Editing a nanobody against a Microbacteriaceae nucleotidyltransferase

The target is a nucleotidyltransferase from Microbacteriaceae, possibly just one domain of it: MNTVTDRSATIWTDGTLPQRMYWRDRRWRVTDTPTALFGEPEYSHPLMTHSPLARIGWRFQATDENGESVVVDAVRVDNEWVIARTYQ

The starting nanobody, numbered sequentially along the chain: QVQLVESGGGLVQAGGSLRLSCAASGRTSSIAVTGWFRRAPGKEREFVATILLSYDLTFYTDSVKGRFTISRDHAKNTVSLQMNSLRPEDTAVYYCAASGSGFLSRTEEKYDYWGQGTRVTVSA

This is the structural model for those sequences.
């Protein structure tokens, strides 16, 4: 594995939706309803219907054991999760 | 239905820099991921760097981290590899590769389109 270490995460799902995450040496719970991320930059029209796009990951709110919350974009790279962006 | 053409290769001394470019033509709107691979003399082709175009999310093999930068030029519809602090072991033919699936991978089998390669030679 040769990705940026502080971007790497372990995410547990219920088969589809993220539930918990280990990231930055902390345990996080998913505390919202995750939103699917797709590989095409076609988010200019949220209601647009197009050819099937591959789901590459999820955007979700995560809350750690100290009550700190962050919204992240988590995407798959091969067999691992990577945090592509964080939001306040 | 996608054509990739690399440019920017050449001969450079160790410690020097080169910038490779990958120009895409054809049905380029179908490209979601672009990467660079290289083949050194007598070796198999290996992963160098990849970028997910929608997020500008980048990944590198360990041996090039901090020295190479992959980036997208939206105005020119190109992906570039800036190679700094070059070493003789970076000598290789560099190949641009692209995928339409949006799945990021370090594995060459996941890339659908390939260029012909550009030679980089780094002299001691």
């Amino acid at each position: 594995m040769n990705t940026v270490t502080d971007r790497s995460a372990t995410i547990w799902t219920d088969g589809t939706l993220p539930q918990r995450m280990y990231w930055r040496d902390r345990r996080w719970r998913v505390t919202d309803t995750p939103t699917a991320l797709f590989g095409e930059p076609e988010y200019s029209h949220p209601l647009m219907t197009h050819s099937p796009l591959a789901r590459i990951g999820w955007r979700f709110q995560a809350t750690d054991e100290n009550g700190e919350s962050v919204v992240v974009d988590a995407v798959r790279v091969d067999n691992e999760w990577v945090i592509a962006r964080t939001y306040q | 239905q996608v054509q990739l053409v690399e440019s920017g290769g050449g001969l450079v001394q160790a410690g020097g820099s080169l910038r490779l470019s990958c120009a895409a033509s054809g049905r380029t709107s179908s490209i979601a991921v672009t990467g660079w691979f290289r083949r050194a003399p007598g070796k198999e082709r290996e992963f160098v760097a990849t970028i997910l175009l929608s997020y500008d999310l980048t990944f590198y093999t360990d041996s090039v981290k901090g020295r190479f930068t992959i980036s997208r030029d939206h105005a020119k519809n190109t992906v570039s590899l800036q190679m700094n602090s070059l070493r003789p072991e970076d000598t290789a033919v560099y190949y641009c590769a692209a995928s339409g699936s949006g799945f990021l991978s370090r594995t060459e089998e996941k890339y659908d389109y390939w260029g012909q390669g550009t030679r980089v030679t780094v002299s001691a």

Every structure and effect on binding described here is computed, not measured.

Trial 1 is Y55→H in the binder's CDR2, where the tyrosine rests against target I56. The calculation has no real preference, so the starting design remains the template, the best design so far. The pose shifts, and histidine hydrogen-bonds to target D73 and contacts A84 and R85, apparently an even trade.

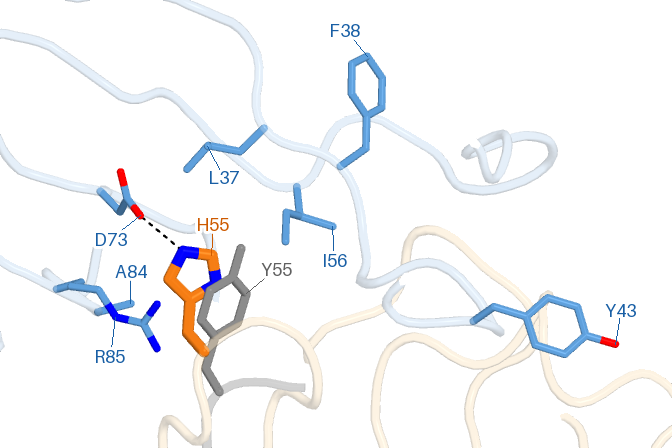
Y55→H near target I56, D73, A84 and R85, with the old side chain gray, the new one orange and target residues blue. The close-ups each come from a single predicted structure, whose polar contacts are dashed; the text counts only contacts that most of the models share.

Trial 2 makes V33→T at a CDR1 position with no lasting target contact. Predicted binding is about the same, and valine stays. Threonine makes no steady contact either, although the pose moves: binder Y55 gains target D73 and A84, while binder T58 loses its backbone hydrogen bond to target R7.

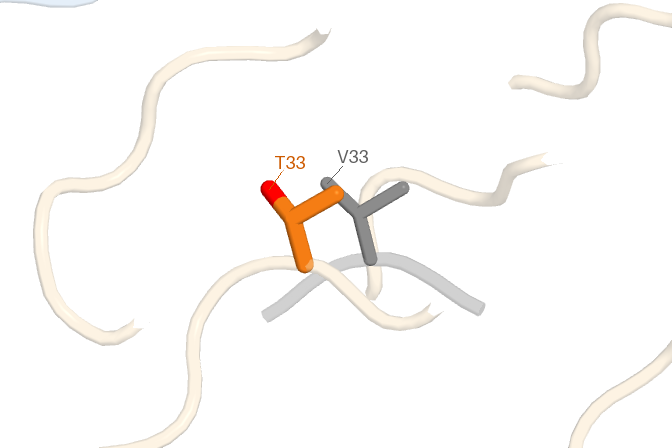
V33→T, with no target residue close enough to draw.

In trial 3, F103→I replaces a CDR3 ring that lies against target A54. The variant is expected to be a stronger binder and becomes the template. Isoleucine keeps that contact. In a shifted pose, binder Y55 hydrogen-bonds to target D73 and meets A84, and binder R72 forms a salt bridge with target E42. The smaller hydrophobic side chain may let the nanobody settle more comfortably.

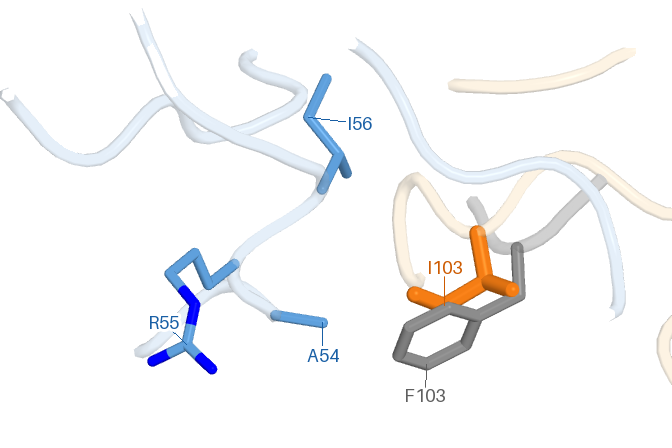
F103→I beside target A54, R55 and I56.

Trial 4, S105→Y, changes a CDR3 serine that hydrogen-bonds to target D78. It is disfavored by the calculation. Tyrosine leans on D78 without that bond, the pose moves, and binder R106 loses its salt bridge to target E80. Binder I103 leaves target A54 for R76 and V77. A small hydroxyl side chain probably suits the carboxylate better than a bulky ring does.

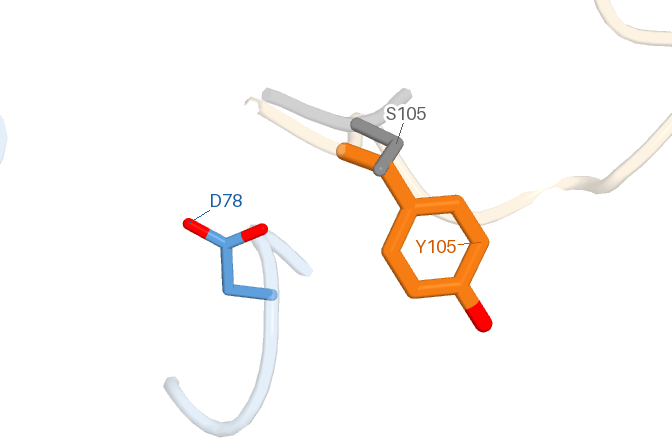
S105→Y next to target D78.

Trial 5 is G102→F, at a CDR3 glycine that only grazes target G39 and I56. A much weaker binder is expected. No reliable pose emerges, so contacts cannot explain the result. The loop may lack room for a ring, or may need a backbone shape that glycine adopts easily.

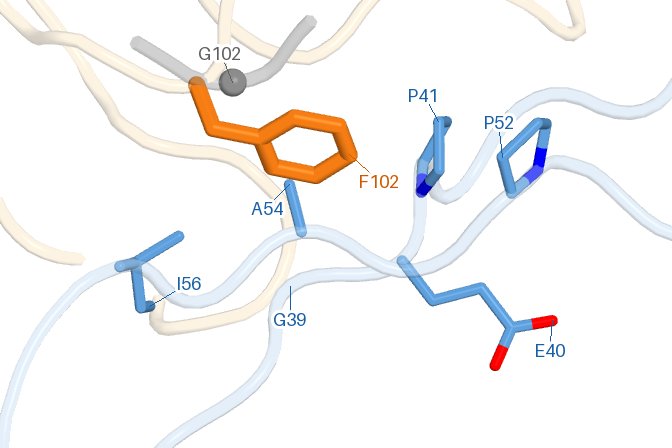
G102→F among target G39, E40, P41, A54 and I56.

Trial 6 makes R106→Q in CDR3. The arginine forms salt bridges with target D78 and E80, plus a backbone hydrogen bond to D78. The calculation strongly disfavors the edit. Glutamine keeps the backbone bond and adds another hydrogen bond to D78, but the salt bridges go, and binder F59 comes off target V82. Neutral hydrogen bonding seems a poor substitute at this acidic patch.

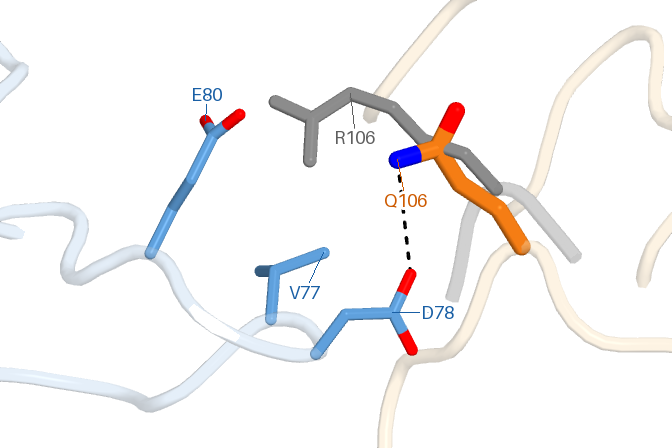
R106→Q with target V77, D78 and E80.

In trial 7 the edit is Y55→R. In the current template, this tyrosine hydrogen-bonds to target D73 and sits against D73, A84 and R85. The variant is expected to be a weaker binder. Arginine reaches instead to target L37 and the backbone of F38, ending up near target R59. Repulsion between the positive charges, along with the lost tyrosine contacts, is the likely cost.

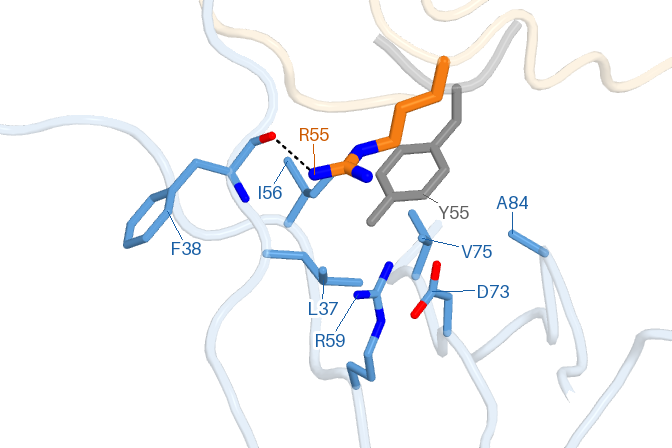
Y55→R amid target L37, F38, R59, D73 and A84.

Trial 8, R106→Y, again replaces the arginine paired with target D78 and E80. The calculation rates the two about equally, and the template keeps arginine. Tyrosine retains the backbone bond to D78 and lies against target V77. Its nonpolar contact may make up for the missing salt bridges, which suggests that charge is not the only way to serve this position.

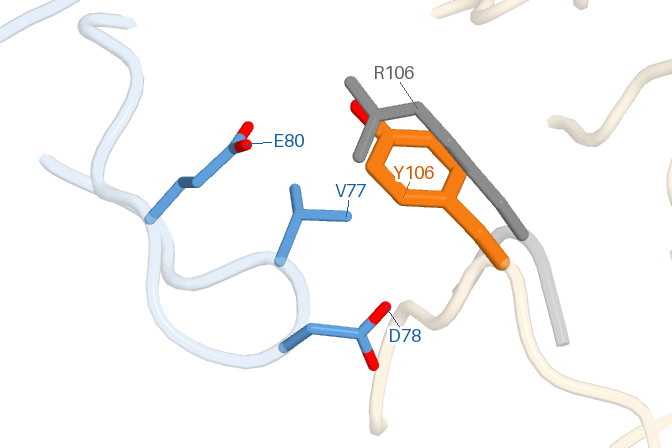
R106→Y alongside target V77, D78 and E80.

Trial 9 is L104→N in CDR3, where leucine contacts target V77 and shares a backbone-to-backbone hydrogen bond with D78. This edit is disfavored by the calculation. Asparagine still touches V77, but the backbone bond is gone. A polar amide is probably a poorer partner for valine than a hydrocarbon side chain is.

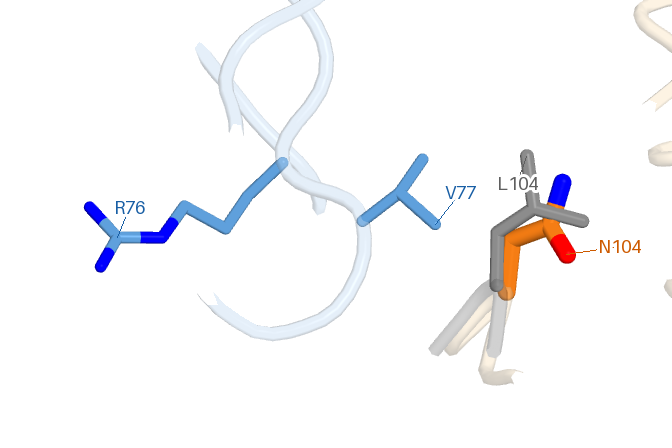
L104→N by target R76 and V77.

Trial 10 combines S30→W in CDR1, L57→W and T58→Y in CDR2, and S105→A in CDR3. In the template, S30 brushes target P41, and L57 rests on target R7, V75 and A84. T58 has a backbone hydrogen bond to target R7, and S105 bonds to target D78. The combination is expected to be a far weaker binder. It yields no trustworthy pose. Three new aromatics could crowd the interface, but no single edit can be blamed.

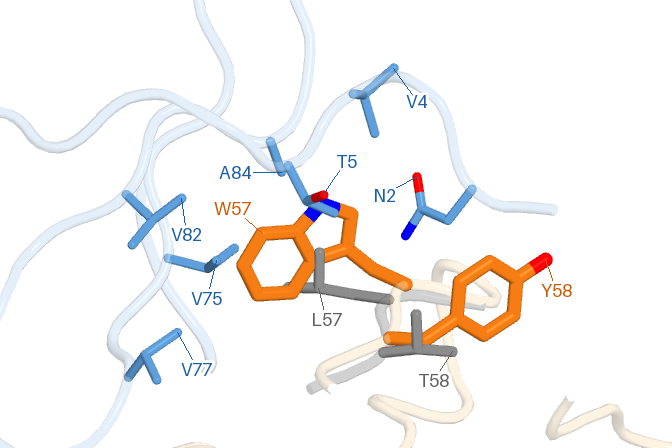
L57→W and T58→Y near target V4, T5, V75, V77, V82 and A84.

Trial 11 brings together A32→S in CDR1, L52→M in CDR2, G102→S and L104→I. Binder A32 and G102 skim target G39, L52 and G102 skim target I56, and L104 holds target V77 and the D78 backbone. The set is heavily disfavored by the calculation. M52 now presses on target I56 and S102 on target G39. I104 keeps V77 without the backbone bond, and binder I103 loses target A54. Replacing the glycine may disturb the loop, though this trial does not isolate that edit.

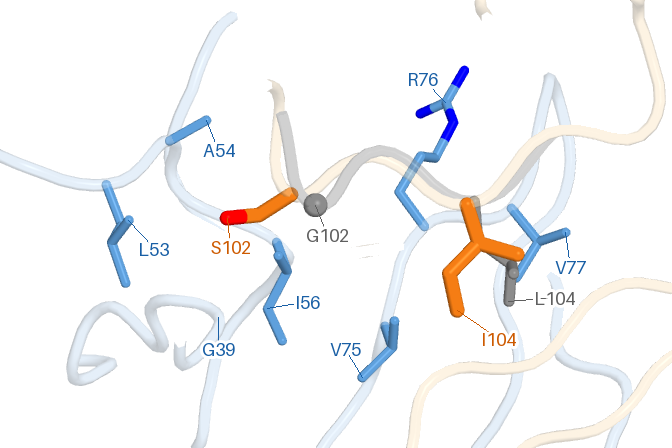
L104→I and G102→S with target G39, A54, I56 and V77.

Trial 12 makes A32→Y, where alanine has only a glancing contact with target G39. Expected binding hardly changes, and the edit is not kept. Tyrosine spreads across target G39, E40, P41 and L53. There seems to be room for a ring, but the contacts do not explain why it brings no gain.

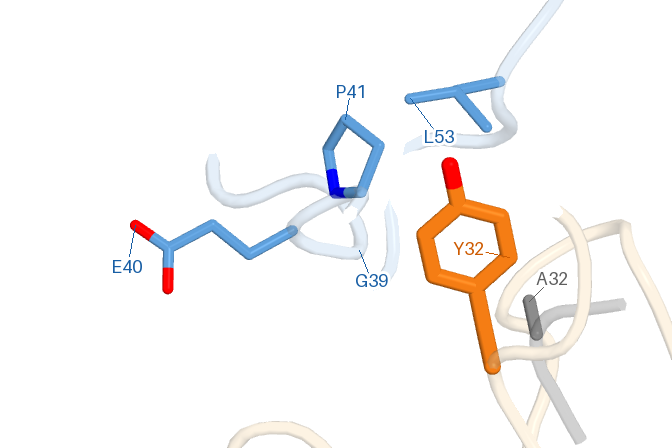
A32→Y beside target G39, E40, P41 and L53.

Trial 13 joins S30→F, L57→E, F59→V and R106→Y. S30 lies at the edge of target P41, and R106 pairs with target D78 and E80. In CDR2, L57 and F59 between them cover target R7, V75, V77, V82 and A84. The calculation disfavors this variant by a wide margin, and its placement on the target is uncertain. Since R106→Y alone is tolerated, adding charge and removing bulk over a mostly hydrophobic surface is a plausible but unproven cause.

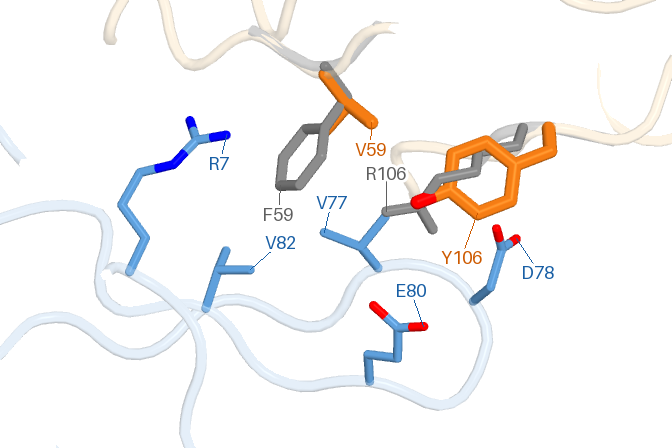
R106→Y and F59→V, laid onto the template's pose, near target R7, V77, D78, E80 and V82.

In trial 14, R106→N alters the partner of target D78 and E80 on its own. The result is expected to be a much weaker binder. Asparagine scarcely reaches D78, and binder L57, F59 and I103 lose target V75, V82 and A54, respectively. Like glutamine, it probably offers neither arginine's charge pairing nor tyrosine's broad packing surface.

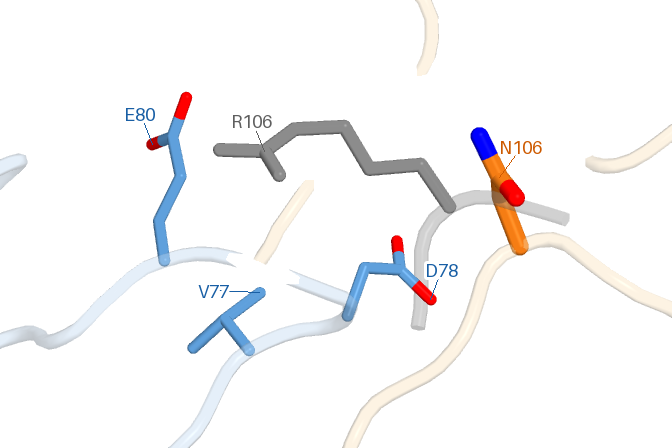
R106→N near target V77, D78 and E80.

Trial 15 is L104→I alone, at the leucine that touches target V77 and bonds to the D78 backbone. It is favored by the calculation and joins F103→I in the template. Isoleucine keeps V77 and loses the backbone bond, just as asparagine does, so those contacts do not explain the difference. A hydrophobic side chain branched close to the backbone may fit this loop better. The outcome of trial 11 therefore probably comes from its other edits or their combination.

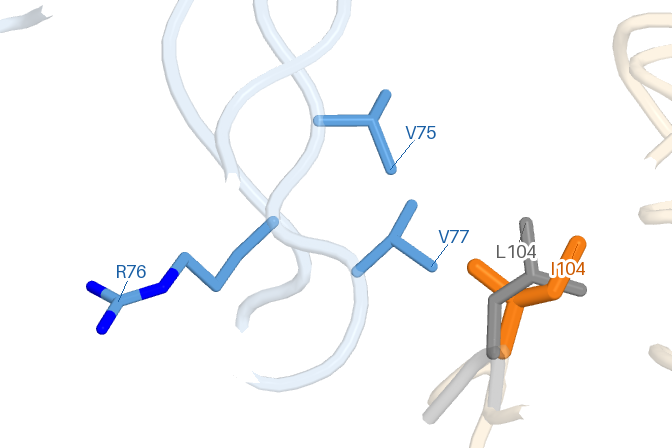
L104→I next to target V75, R76 and V77.

Trial 16, I104→Y, replaces that isoleucine against target V77. The calculation strongly disfavors it. Tyrosine still meets V77, but the pose shifts, taking binder L57 off target R7 and binder F59 off target V82. The ring may be too large to fit without displacing CDR2.

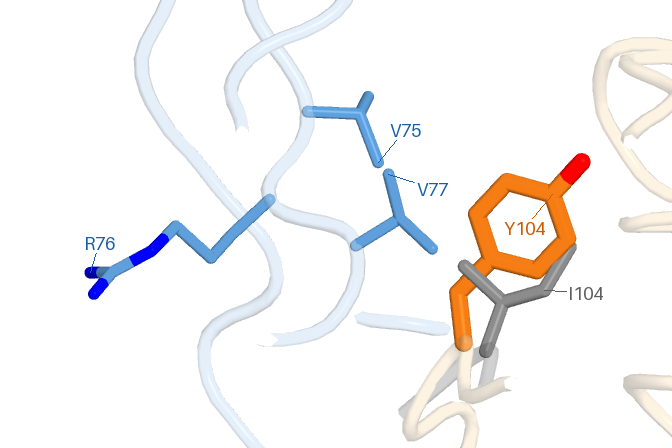
I104→Y with target V75, R76 and V77.

Trial 17 combines A32→G in CDR1, L53→F and S54→I in CDR2, and T107→N in CDR3. Binder A32 and L53 have no stable target contact in this template, while S54 lightly touches target E40 and R85, and T107 grazes target D78. This variant is expected to be a stronger binder, and all four edits enter the template. I54 makes a backbone hydrogen bond to target R85, whereas G32, F53 and N107 make little or no contact. Binder Y55 gains target V75, though L57 loses target A84 and I104 loses target V77. Better seating of CDR2 is a reasonable guess, but the credit belongs to the set.

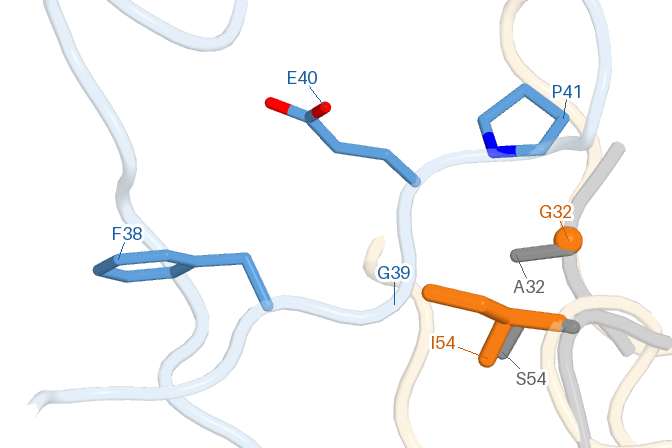
S54→I and A32→G near target F38, G39, E40 and P41.

Trial 18 makes S29→R at a CDR1 serine with no consistent target contact. The calculation is essentially indifferent, so serine stays. Arginine only brushes target P41 and H45, probably too loosely to matter.

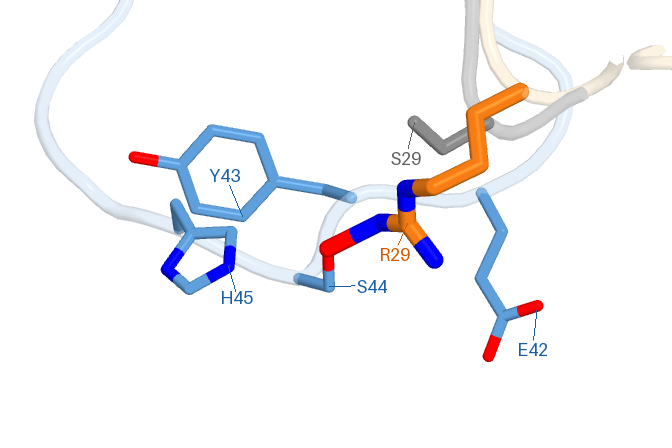
S29→R by target E42, Y43, S44 and H45.

The best design overall is the template from trial 17, carrying A32→G, L53→F, S54→I, F103→I, L104→I and T107→N. It is expected to be a much stronger binder than the starting nanobody, and its interface is predicted with confidence.

Its sequence: QVQLVESGGGLVQAGGSLRLSCAASGRTSSIGVTGWFRRAPGKEREFVATILFIYDLTFYTDSVKGRFTISRDHAKNTVSLQMNSLRPEDTAVYYCAASGSGIISRNEEKYDYWGQGTRVTVSA

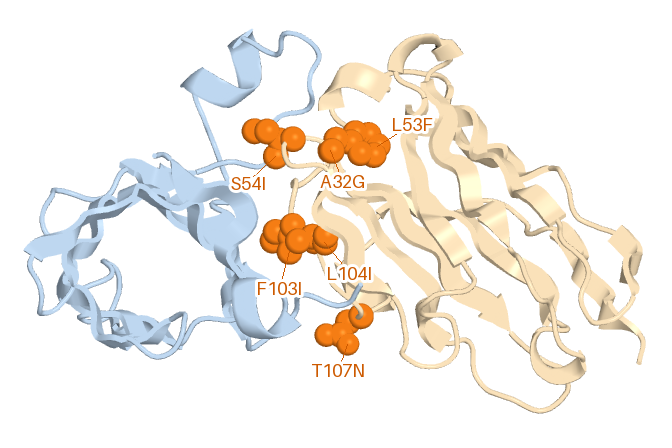
The final complex, with the target pale blue, the binder pale orange and side chains that differ from the start as orange spheres.

Against this target, the predictions favor an interface carried by CDR2 and CDR3. In CDR2, position 55 suits a hydrogen-bonding ring facing target D73, with tyrosine and histidine about equal in the starting design. Hydrophobic L57 and F59 cover the area around target V77 and V82, though neither is tested alone. Binder I54 and T58 add backbone hydrogen bonds to target R85 and R7.

In CDR3, the predictions favor glycine at 102, isoleucine at 103 by target A54, isoleucine at 104, and a small hydrogen-bonding serine at 105 for target D78. Position 106 suits arginine, which pairs with target D78 and E80, with tyrosine a comparable alternative. The choices to avoid are aromatic bulk at 102, 104 or 105, amide side chains at 104 or 106, and arginine at 55 near target R59. Single edits in CDR1 make little predicted difference, even when they add contact.